An antibody Fv against a cyanobacterial transcription regulator

The starting design is an antibody Fv that sits on a largely helical face of a transcription regulator with an HTH domain, from Cyanobacteriota. All structures here are computed, and each effect on binding is a judgment drawn from how a structure prediction model rates the interface, not a measurement.

Target sequence: MTLTIDKILYSNLLAKITPQVIETEEEYDRILAIVEGLTFSKTLTPEERVLLKLLVQLIETYESEHYPIDEPKFDLILPEFS

Starting design: VH: QVQLQQPGTDLVKPGASVKLSCKASGYNVDFIYIHWVKQRPGQGLEWIGNIRPSNGNTNQNEKFKNKATLTVDKSSSTAYMHLSSLTSEDSAVYYCAIVLRRGSYWGQGTTLTVSS VL: DIVMTQSQKFMSTSVGDRVSVTCKASQNIYNRLAWYQQKPGQSPKALIYSASNRASGVPDRFTGSGSGTDFTLTISDVQSEDLTEYFCEQTYSSSLTFGGGTKLEIK

The predicted pose of the binder on its target:
């Protein structure tokens, strides 16, 4: 594993954020807001980096079904994954 | 539902300092940036900076680097802006806001009056 | 910094008219543009997000259009309560910038 996370810290993040498959605009808005905040942060913990990748996958799945053309590419959201 | 609560007014003397507060409540506000915005009477809006409550990360308008200091109480999701060396130019309404691609939430604003 | 320009400070209109407020960005901001209404003594109220999407509770007479650098807020069938100030904001960067505002006045 190239990235080691603390399971207790990660569990706390999961409990606070409660990520699920996105099926409503309200849930989409909520998760997108969290992703925006994480993406604009100067630094992320290892746990936040791992969770951010999961949240982006959930967002991409929802957007592919509802907004295939009119949103900017996720590359603008994920510069820290390089 | 996200809500931002600010005190309504503050009156201070020139040369003093003041600490303005903005209490954020709602789902997951800890991971979302809180912005501070200045509006002088009859003037437009001017961005001061922002802070993420969960970790204290900030971005700040260079114009305000020697005037405003942004902090947060992580346990209560309360953002603070400390304004120093107050002059009449600092008399304004100060808003806190959460501004997202898909919507925004604004506090009611604190009217700061700097008067001798 | 991304400069947002609203070229008209004041616009005269009448109840029932159609009016368009313009906003220009100094660089491509895609659709990352919000429009706000602000009445005297009140905090800004979001009207439009992502250039063209009405915020919850905003009447159909408010329409946003444009992308890239040129954006327009159109108010059809102007009501008396619409005679107030409007400004744009780019939401592309975490460093927010705002247009100077456009005040709608009774003709």
């Amino acid at each position: 594993m190239t990235l080691t996370i603390d399971k207790i810290l990660y569990s706390n993040l999961l409990a606070k954020i409660t990520p699920q498959v996105i099926e409503t605009e309200e849930e989409y808005d909520r998760i997108l807001a969290i992703v925006e905040g994480l993406t604009f942060s100067k630094t992320l913990t290892p746990e936040e980096r791992v969770l951010l990748k999961l949240l982006v996958q959930l967002i991409e799945t929802y957007e592919s079904e509802h907004y295939p053309i009119d949103e900017p590419k996720f590359d603008l959201i994920l510069p820290e994954f390089s | 539902q996200v809500q931002l609560q600010q005190p309504g007014t503050d009156l201070v003397k020139p040369g003093a300092s003041v600490k303005l507060s903005c209490k954020a409540s709602g789902y997951n506000v800890d991971f979302i940036y809180i912005h501070w915005v200045k509006q002088r009477p009859g003037q437009g809006l001017e961005w001061i900076g922002n802070i993420r409550p969960s970790n204290g990360n900030t971005n700040q308008n260079e114009k305000f680097k020697n005037k405003a200091t942004l902090t947060v109480d992580k346990s209560s999701s309360t953002a603070y802006m400390h304004l120093s060396s107050l002059t009449s130019e600092d008399s304004a309404v100060y808003y806190c806001a959460i501004v997202l691609r898909r919507g925004s939430y604004w506090g009611q604003g604190t009217t700061l009056t700097v008067s001798s | 910094d991304i400069v947002m320009t609203q070229s008209q400070k004041f616009m005269s209109t009448s109840v029932g008219d159609r009016v368009s407020v313009t906003c220009k960005a100094s660089q491509n901001i895609y659709n990352r543009l919000a429009w706000y209404q602000q009445k005297p003594g009140q905090s800004p109220k979001a009207l439009i997000y992502s250039a063209s999407n009405r915020a919850s509770g905003v009447p159909d007479r408010f329409t946003g259009s444009g992308s890239g650098t040129d954006f327009t807020l159109t108010i059809s069938d102007v009501q008396s309560e619409d005679l107030t100030e409007y400004f744009c904001e780019q939401t592309y960067s975490s460093s927010l910038t705002f247009g100077g505002g456009t005040k709608l006045e009774i003709k």

Heavy and light chain residues carry the prefixes H: and L:, and target residues carry none. Numbering runs sequentially along each chain, not by an antibody scheme.

The heavy chain makes most of the contact. In CDR-H1, H:Phe31 rests on Leu13, Ile17 and Ile34, while H:Tyr33 covers Gly37, Phe40 and Ser41. In CDR-H2, H:Arg52 pairs with Glu48. CDR-H3 sets H:Leu100 against Ala33 and forms salt bridges from H:Arg101 to Glu36 and from H:Arg102 to Glu25 and Asp29. This design is the first incumbent, the best so far, from which each mutant is made and against which it is judged.

The double mutant H:Y33P with H:R101Q is predicted to bind more weakly. The tyrosine it removes hydrogen-bonds to the Phe40 backbone, and the arginine pairs with Glu36. The mutant cannot be placed reliably on the target, and the effects of the two mutations cannot be separated.

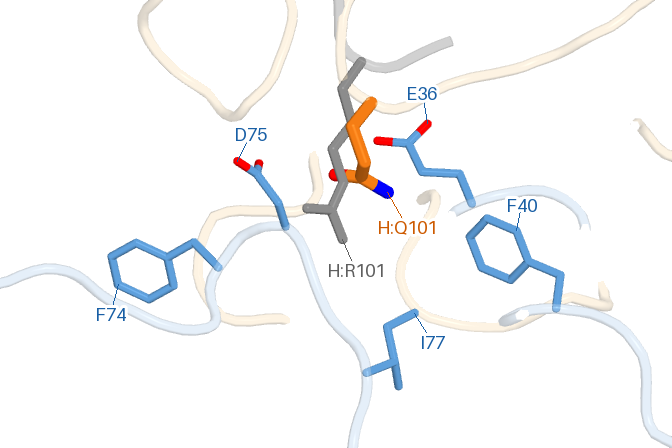
H:R101Q beside Glu36, Phe40 and Phe74, with the old side chain gray, the new one orange and target residues blue. Only one of the repeated predictions is pictured each time, with dashes for its possible hydrogen bonds; some don't hold up in repeat predictions, and the text doesn't count them.

Combining H:N57S with H:R101Y is predicted to be neutral, and the incumbent stays. H:Asn57 only grazes the Ser41 to Thr43 loop, and serine makes no lasting contact. H:Tyr101 gives up the salt bridge but keeps its backbone hydrogen bond to Glu36 and leans on Lys73, suggesting that a positive charge is dispensable here.

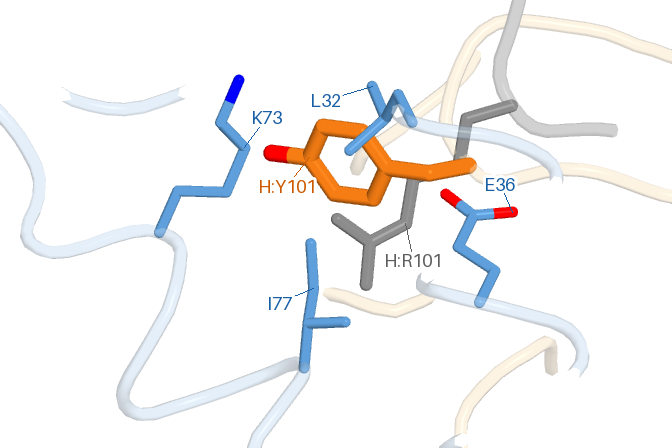
H:R101Y with Leu32, Glu36, Lys73 and Ile77.

In CDR-L1, L:R32E is predicted to be harmful. The arginine lies against Pro72, whereas the mutant has no well-defined placement. Repulsion from the target's acidic tail, including Glu71, is a possible cause.

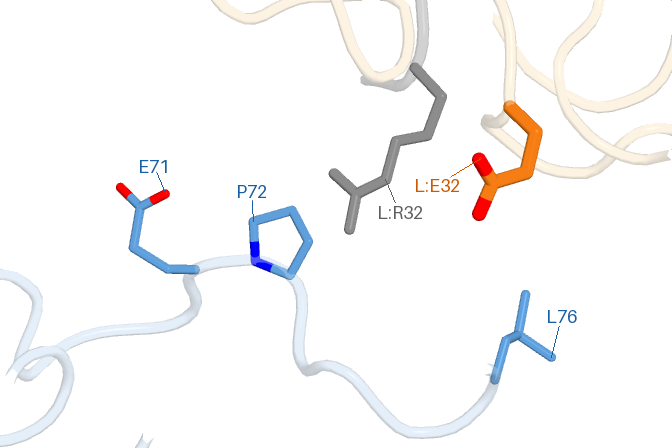
L:R32E near Glu71, Pro72 and Leu76.

The CDR-H2 mutant H:N57E is predicted to bind far more tightly and becomes the incumbent. Where asparagine only brushes the target loop, glutamate packs against Ser41 and Lys42 and hydrogen-bonds to Ser41, Thr43 and the Lys42 backbone. Its extra methylene probably brings the carboxylate within reach of hydroxyl and amide donors that the shorter asparagine and serine fail to engage.

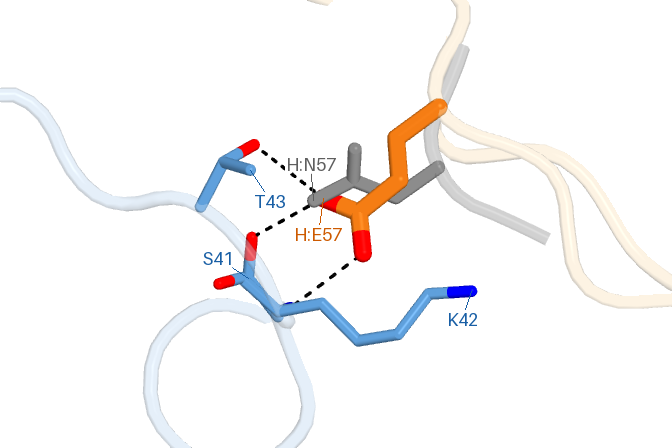
H:N57E at Ser41, Lys42 and Thr43.

In CDR-H3, H:L100N is predicted to be severely damaging. Leucine packs against Ala33 and Glu36, and with asparagine no dependable arrangement of the complex emerges. A polar amide is costly to strip of water and is probably a poor match for the methyl group of Ala33.

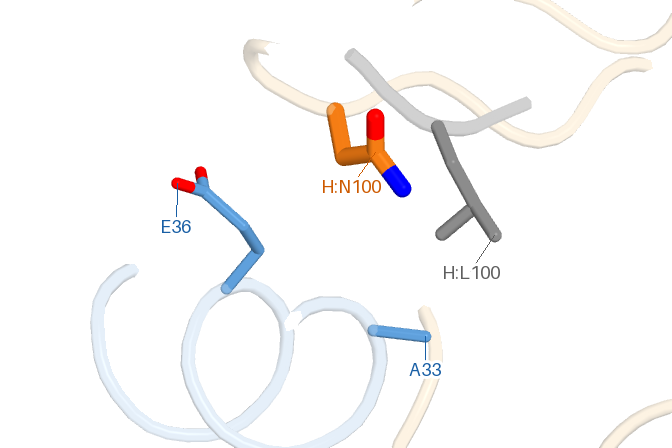
H:L100N beside Ala33 and Glu36.

The mutation H:Y33L is predicted to be tolerated, without displacing the incumbent. Leucine keeps the contact with Phe40 but loses Gly37. Elsewhere, hydrogen bonds from H:Asn28 disappear as H:Phe31 reaches Leu38 and the bonds to the target loop rearrange. In this setting, nonpolar contact with Phe40 seems sufficient without an aromatic ring.

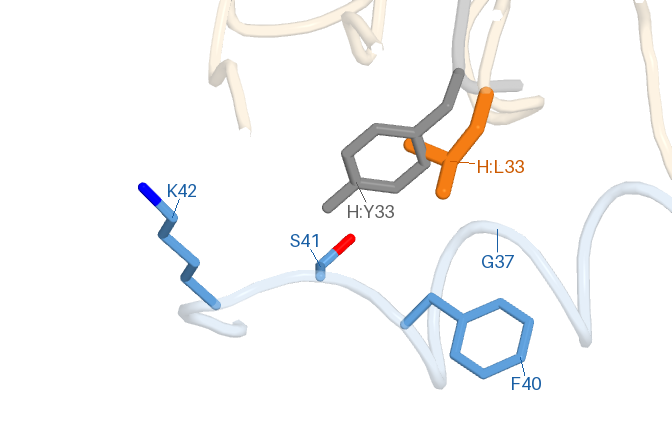
H:Y33L with Gly37, Phe40, Ser41 and Lys42.

Together, H:Y27L and H:L100F are predicted to leave binding about the same, and neither is kept. H:Leu27 rests on Arg30 as the tyrosine does. H:Phe100 retains Ala33 and trades Glu36 for Asp29 and Leu32. Set beside the asparagine mutant, this suggests that hydrophobic character matters more than exact shape at H:100.

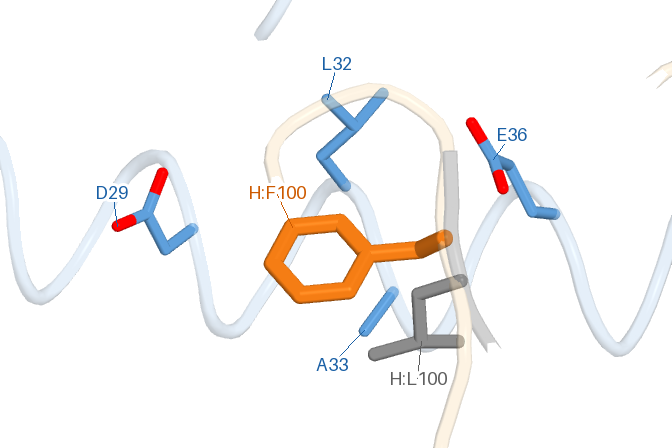
H:L100F among Asp29, Leu32, Ala33 and Glu36.

The mutant carrying H:E57K and H:R101Q is predicted to bind far worse, and its position on the target is uncertain. Lysine cannot accept the hydrogen bonds that glutamate takes from the loop, and it would bring a positive charge near Lys42. That is a plausible cause, although the glutamine may also contribute.

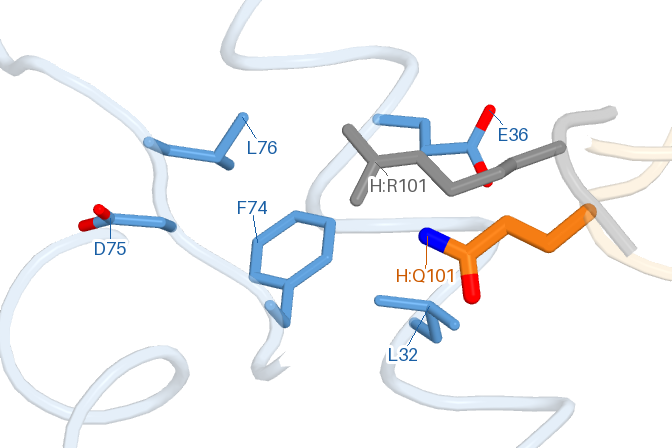
H:R101Q, laid onto the earlier design's pose, near Leu32, Glu36 and Phe74.

Pairing H:D30E with L:R32M is predicted to be beneficial, and both pass into the new incumbent. H:Glu30 preserves the aspartate's salt bridge to Lys16. L:Arg32 has no stable contact by this stage, and methionine merely skims Pro79, while H:Arg101 shifts from Phe74 to Leu78. These small changes do not clearly explain the gain.

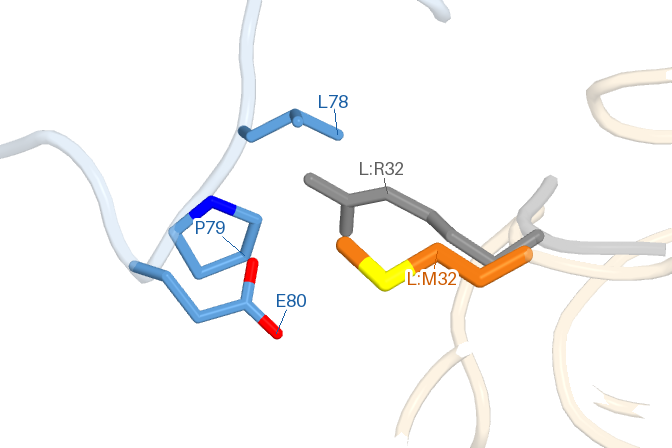
L:R32M near Leu78, Pro79 and Glu80.

With H:R52Y and H:R101T, the Fv is predicted to bind better, and this mutant takes over as incumbent. H:Tyr52 exchanges the salt bridge to Glu48 for packing on Gly37 and Ser41. Glycine, lacking a side chain, leaves room for a ring to approach the helix. H:Thr101 gives up the arginine's packing but keeps the backbone hydrogen bond to Glu36 and adds one through its hydroxyl. Either mutation, or both, may account for the improvement.

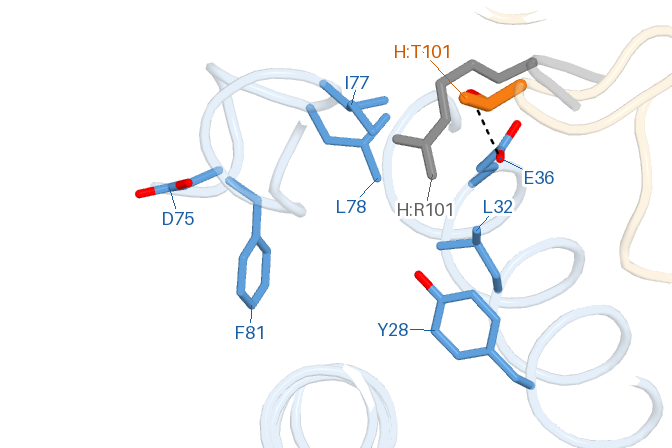
H:R101T with Leu32, Glu36 and Leu78 among the surrounding residues.

The combination of H:T101S and L:Y92W is predicted to be harmless but no improvement, so the incumbent stands. Serine reproduces the threonine's hydrogen bonds to Glu36, which suggests that the methyl group is not essential. In CDR-L3, tryptophan meets Leu76 in place of the tyrosine's faint contact with Phe40.

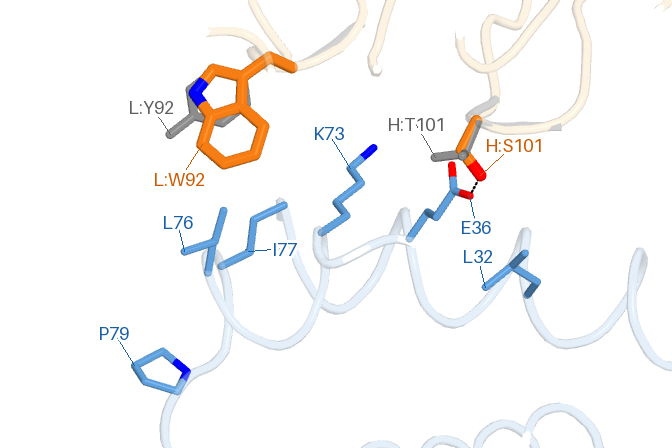
H:T101S and L:Y92W with Leu32, Glu36, Lys73 and Leu76.

Removing a hydroxyl through H:Y52F is predicted to be neutral, and tyrosine is retained. Phenylalanine covers the same Gly37 and Ser41 and also touches Leu38. The ring appears to be the working part of this side chain.

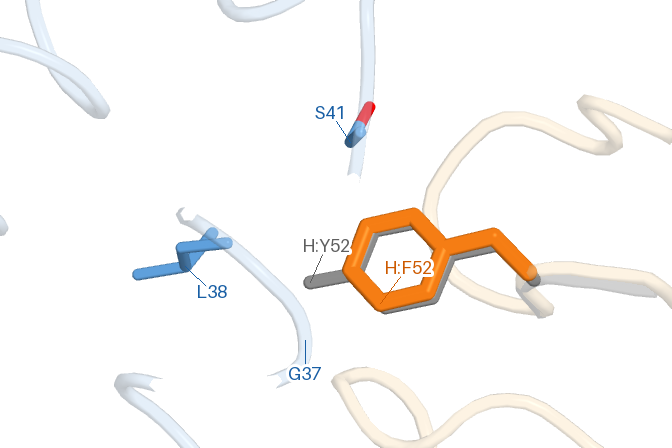
H:Y52F at Gly37, Leu38 and Ser41.

Introducing H:Y33M with H:Y52L is predicted to be deleterious. Methionine hardly reaches Gly37 and Phe40 and lacks the tyrosine's hydrogen bonds to the backbone of Phe40 and Ser41. H:Leu52 holds Gly37 but loses Ser41. Thinner coverage of this helix end is a likely cause, though the share of each mutation is unknown.

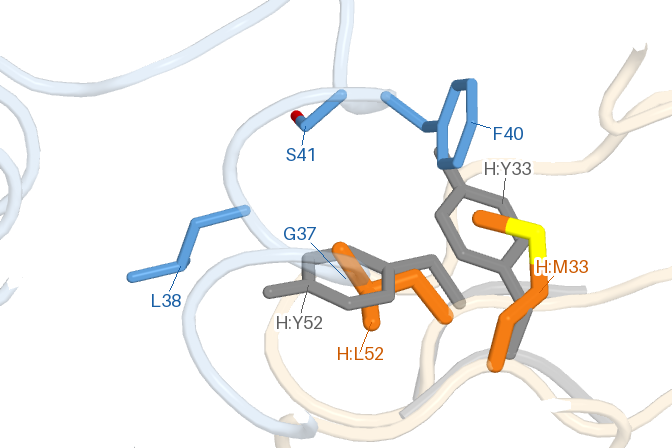
H:Y33M and H:Y52L with Gly37, Leu38, Phe40 and Ser41.

The mutant with H:Y33D and H:N55Q is predicted to bind much more weakly. Aspartate loses the tyrosine's packing and hydrogen bonds, leaving a charge in glancing contact with nonpolar Phe40. In CDR-H2, H:Asn55 hydrogen-bonds to Ser41 and Thr43, whereas glutamine turns to Glu48. Both mutations remove contacts from the same region, so either could be responsible.

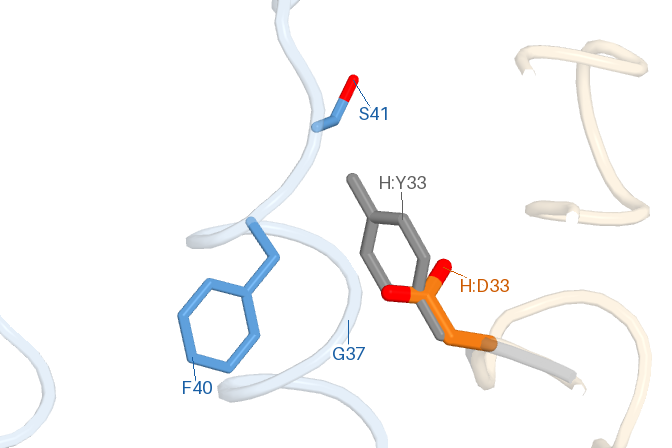
H:Y33D beside Gly37, Phe40 and Ser41.

On its own, H:Y52A is predicted to be very harmful. Alanine keeps none of the ring's contact with Gly37 and Ser41. The loss spreads, as H:Tyr33 drops its hydrogen bond to the Phe40 backbone and H:Glu30 parts from Lys16. The ring at H:52 may therefore help to seat CDR-H1 as well.

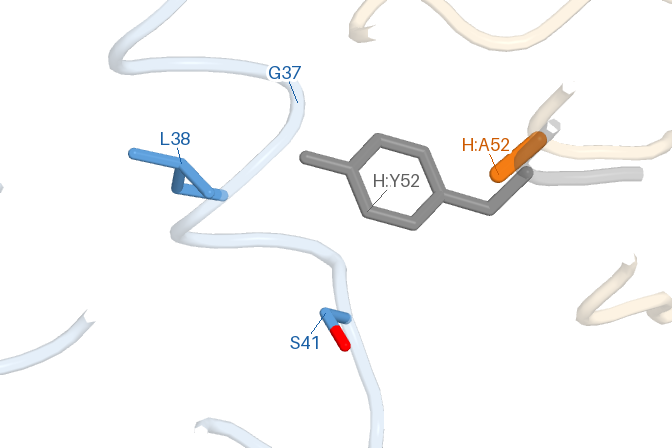
H:Y52A at Gly37, Leu38 and Ser41.

The best design overall carries H:D30E, H:R52Y, H:N57E, H:R101T and L:R32M. It is predicted to bind far more tightly than the starting design, and its interface is modelled with confidence.

Final design: VH: QVQLQQPGTDLVKPGASVKLSCKASGYNVEFIYIHWVKQRPGQGLEWIGNIYPSNGETNQNEKFKNKATLTVDKSSSTAYMHLSSLTSEDSAVYYCAIVLTRGSYWGQGTTLTVSS VL: DIVMTQSQKFMSTSVGDRVSVTCKASQNIYNMLAWYQQKPGQSPKALIYSASNRASGVPDRFTGSGSGTDFTLTISDVQSEDLTEYFCEQTYSSSLTFGGGTKLEIK

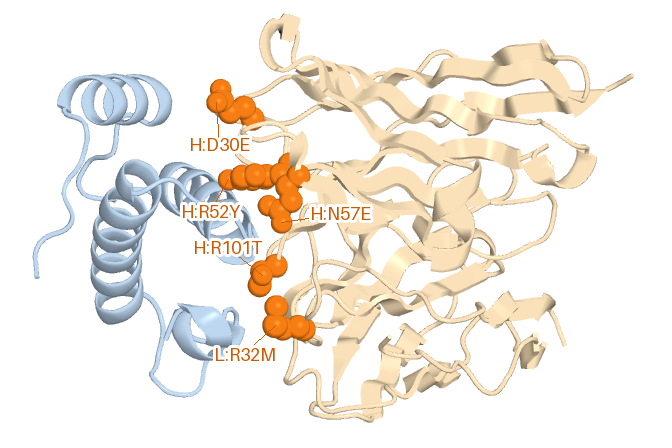
The whole final complex, with the target pale blue, the Fv pale orange and side chains that differ from the start as orange spheres.

Against this target, the predictions favor a binder that covers the helix around Ala33, Gly37 and Phe40 and hydrogen-bonds to the loop that follows. The clearest preferences are glutamate at H:57 for Ser41 to Thr43, an aromatic ring at H:52 over Gly37, and a hydrophobic side chain at H:100 against Ala33. Tyrosine suits H:33, where leucine is also tolerated in an earlier incumbent. At H:101, several side chains preserve the backbone bond to Glu36, and threonine or serine adds a hydroxyl bond.

Around this core, an acidic residue at H:30 pairs with Lys16, H:Phe31 covers the Leu13 and Ile17 patch, and H:Arg102 meets Glu25 and Asp29, although no mutant tests the latter two positions. The predictions argue against alanine at H:52, asparagine at H:100 and glutamate at L:32. On the less direct evidence of double mutants, they also disfavor lysine at H:57, proline or aspartate at H:33, glutamine at H:101, and giving up the rings at H:33 and H:52 together.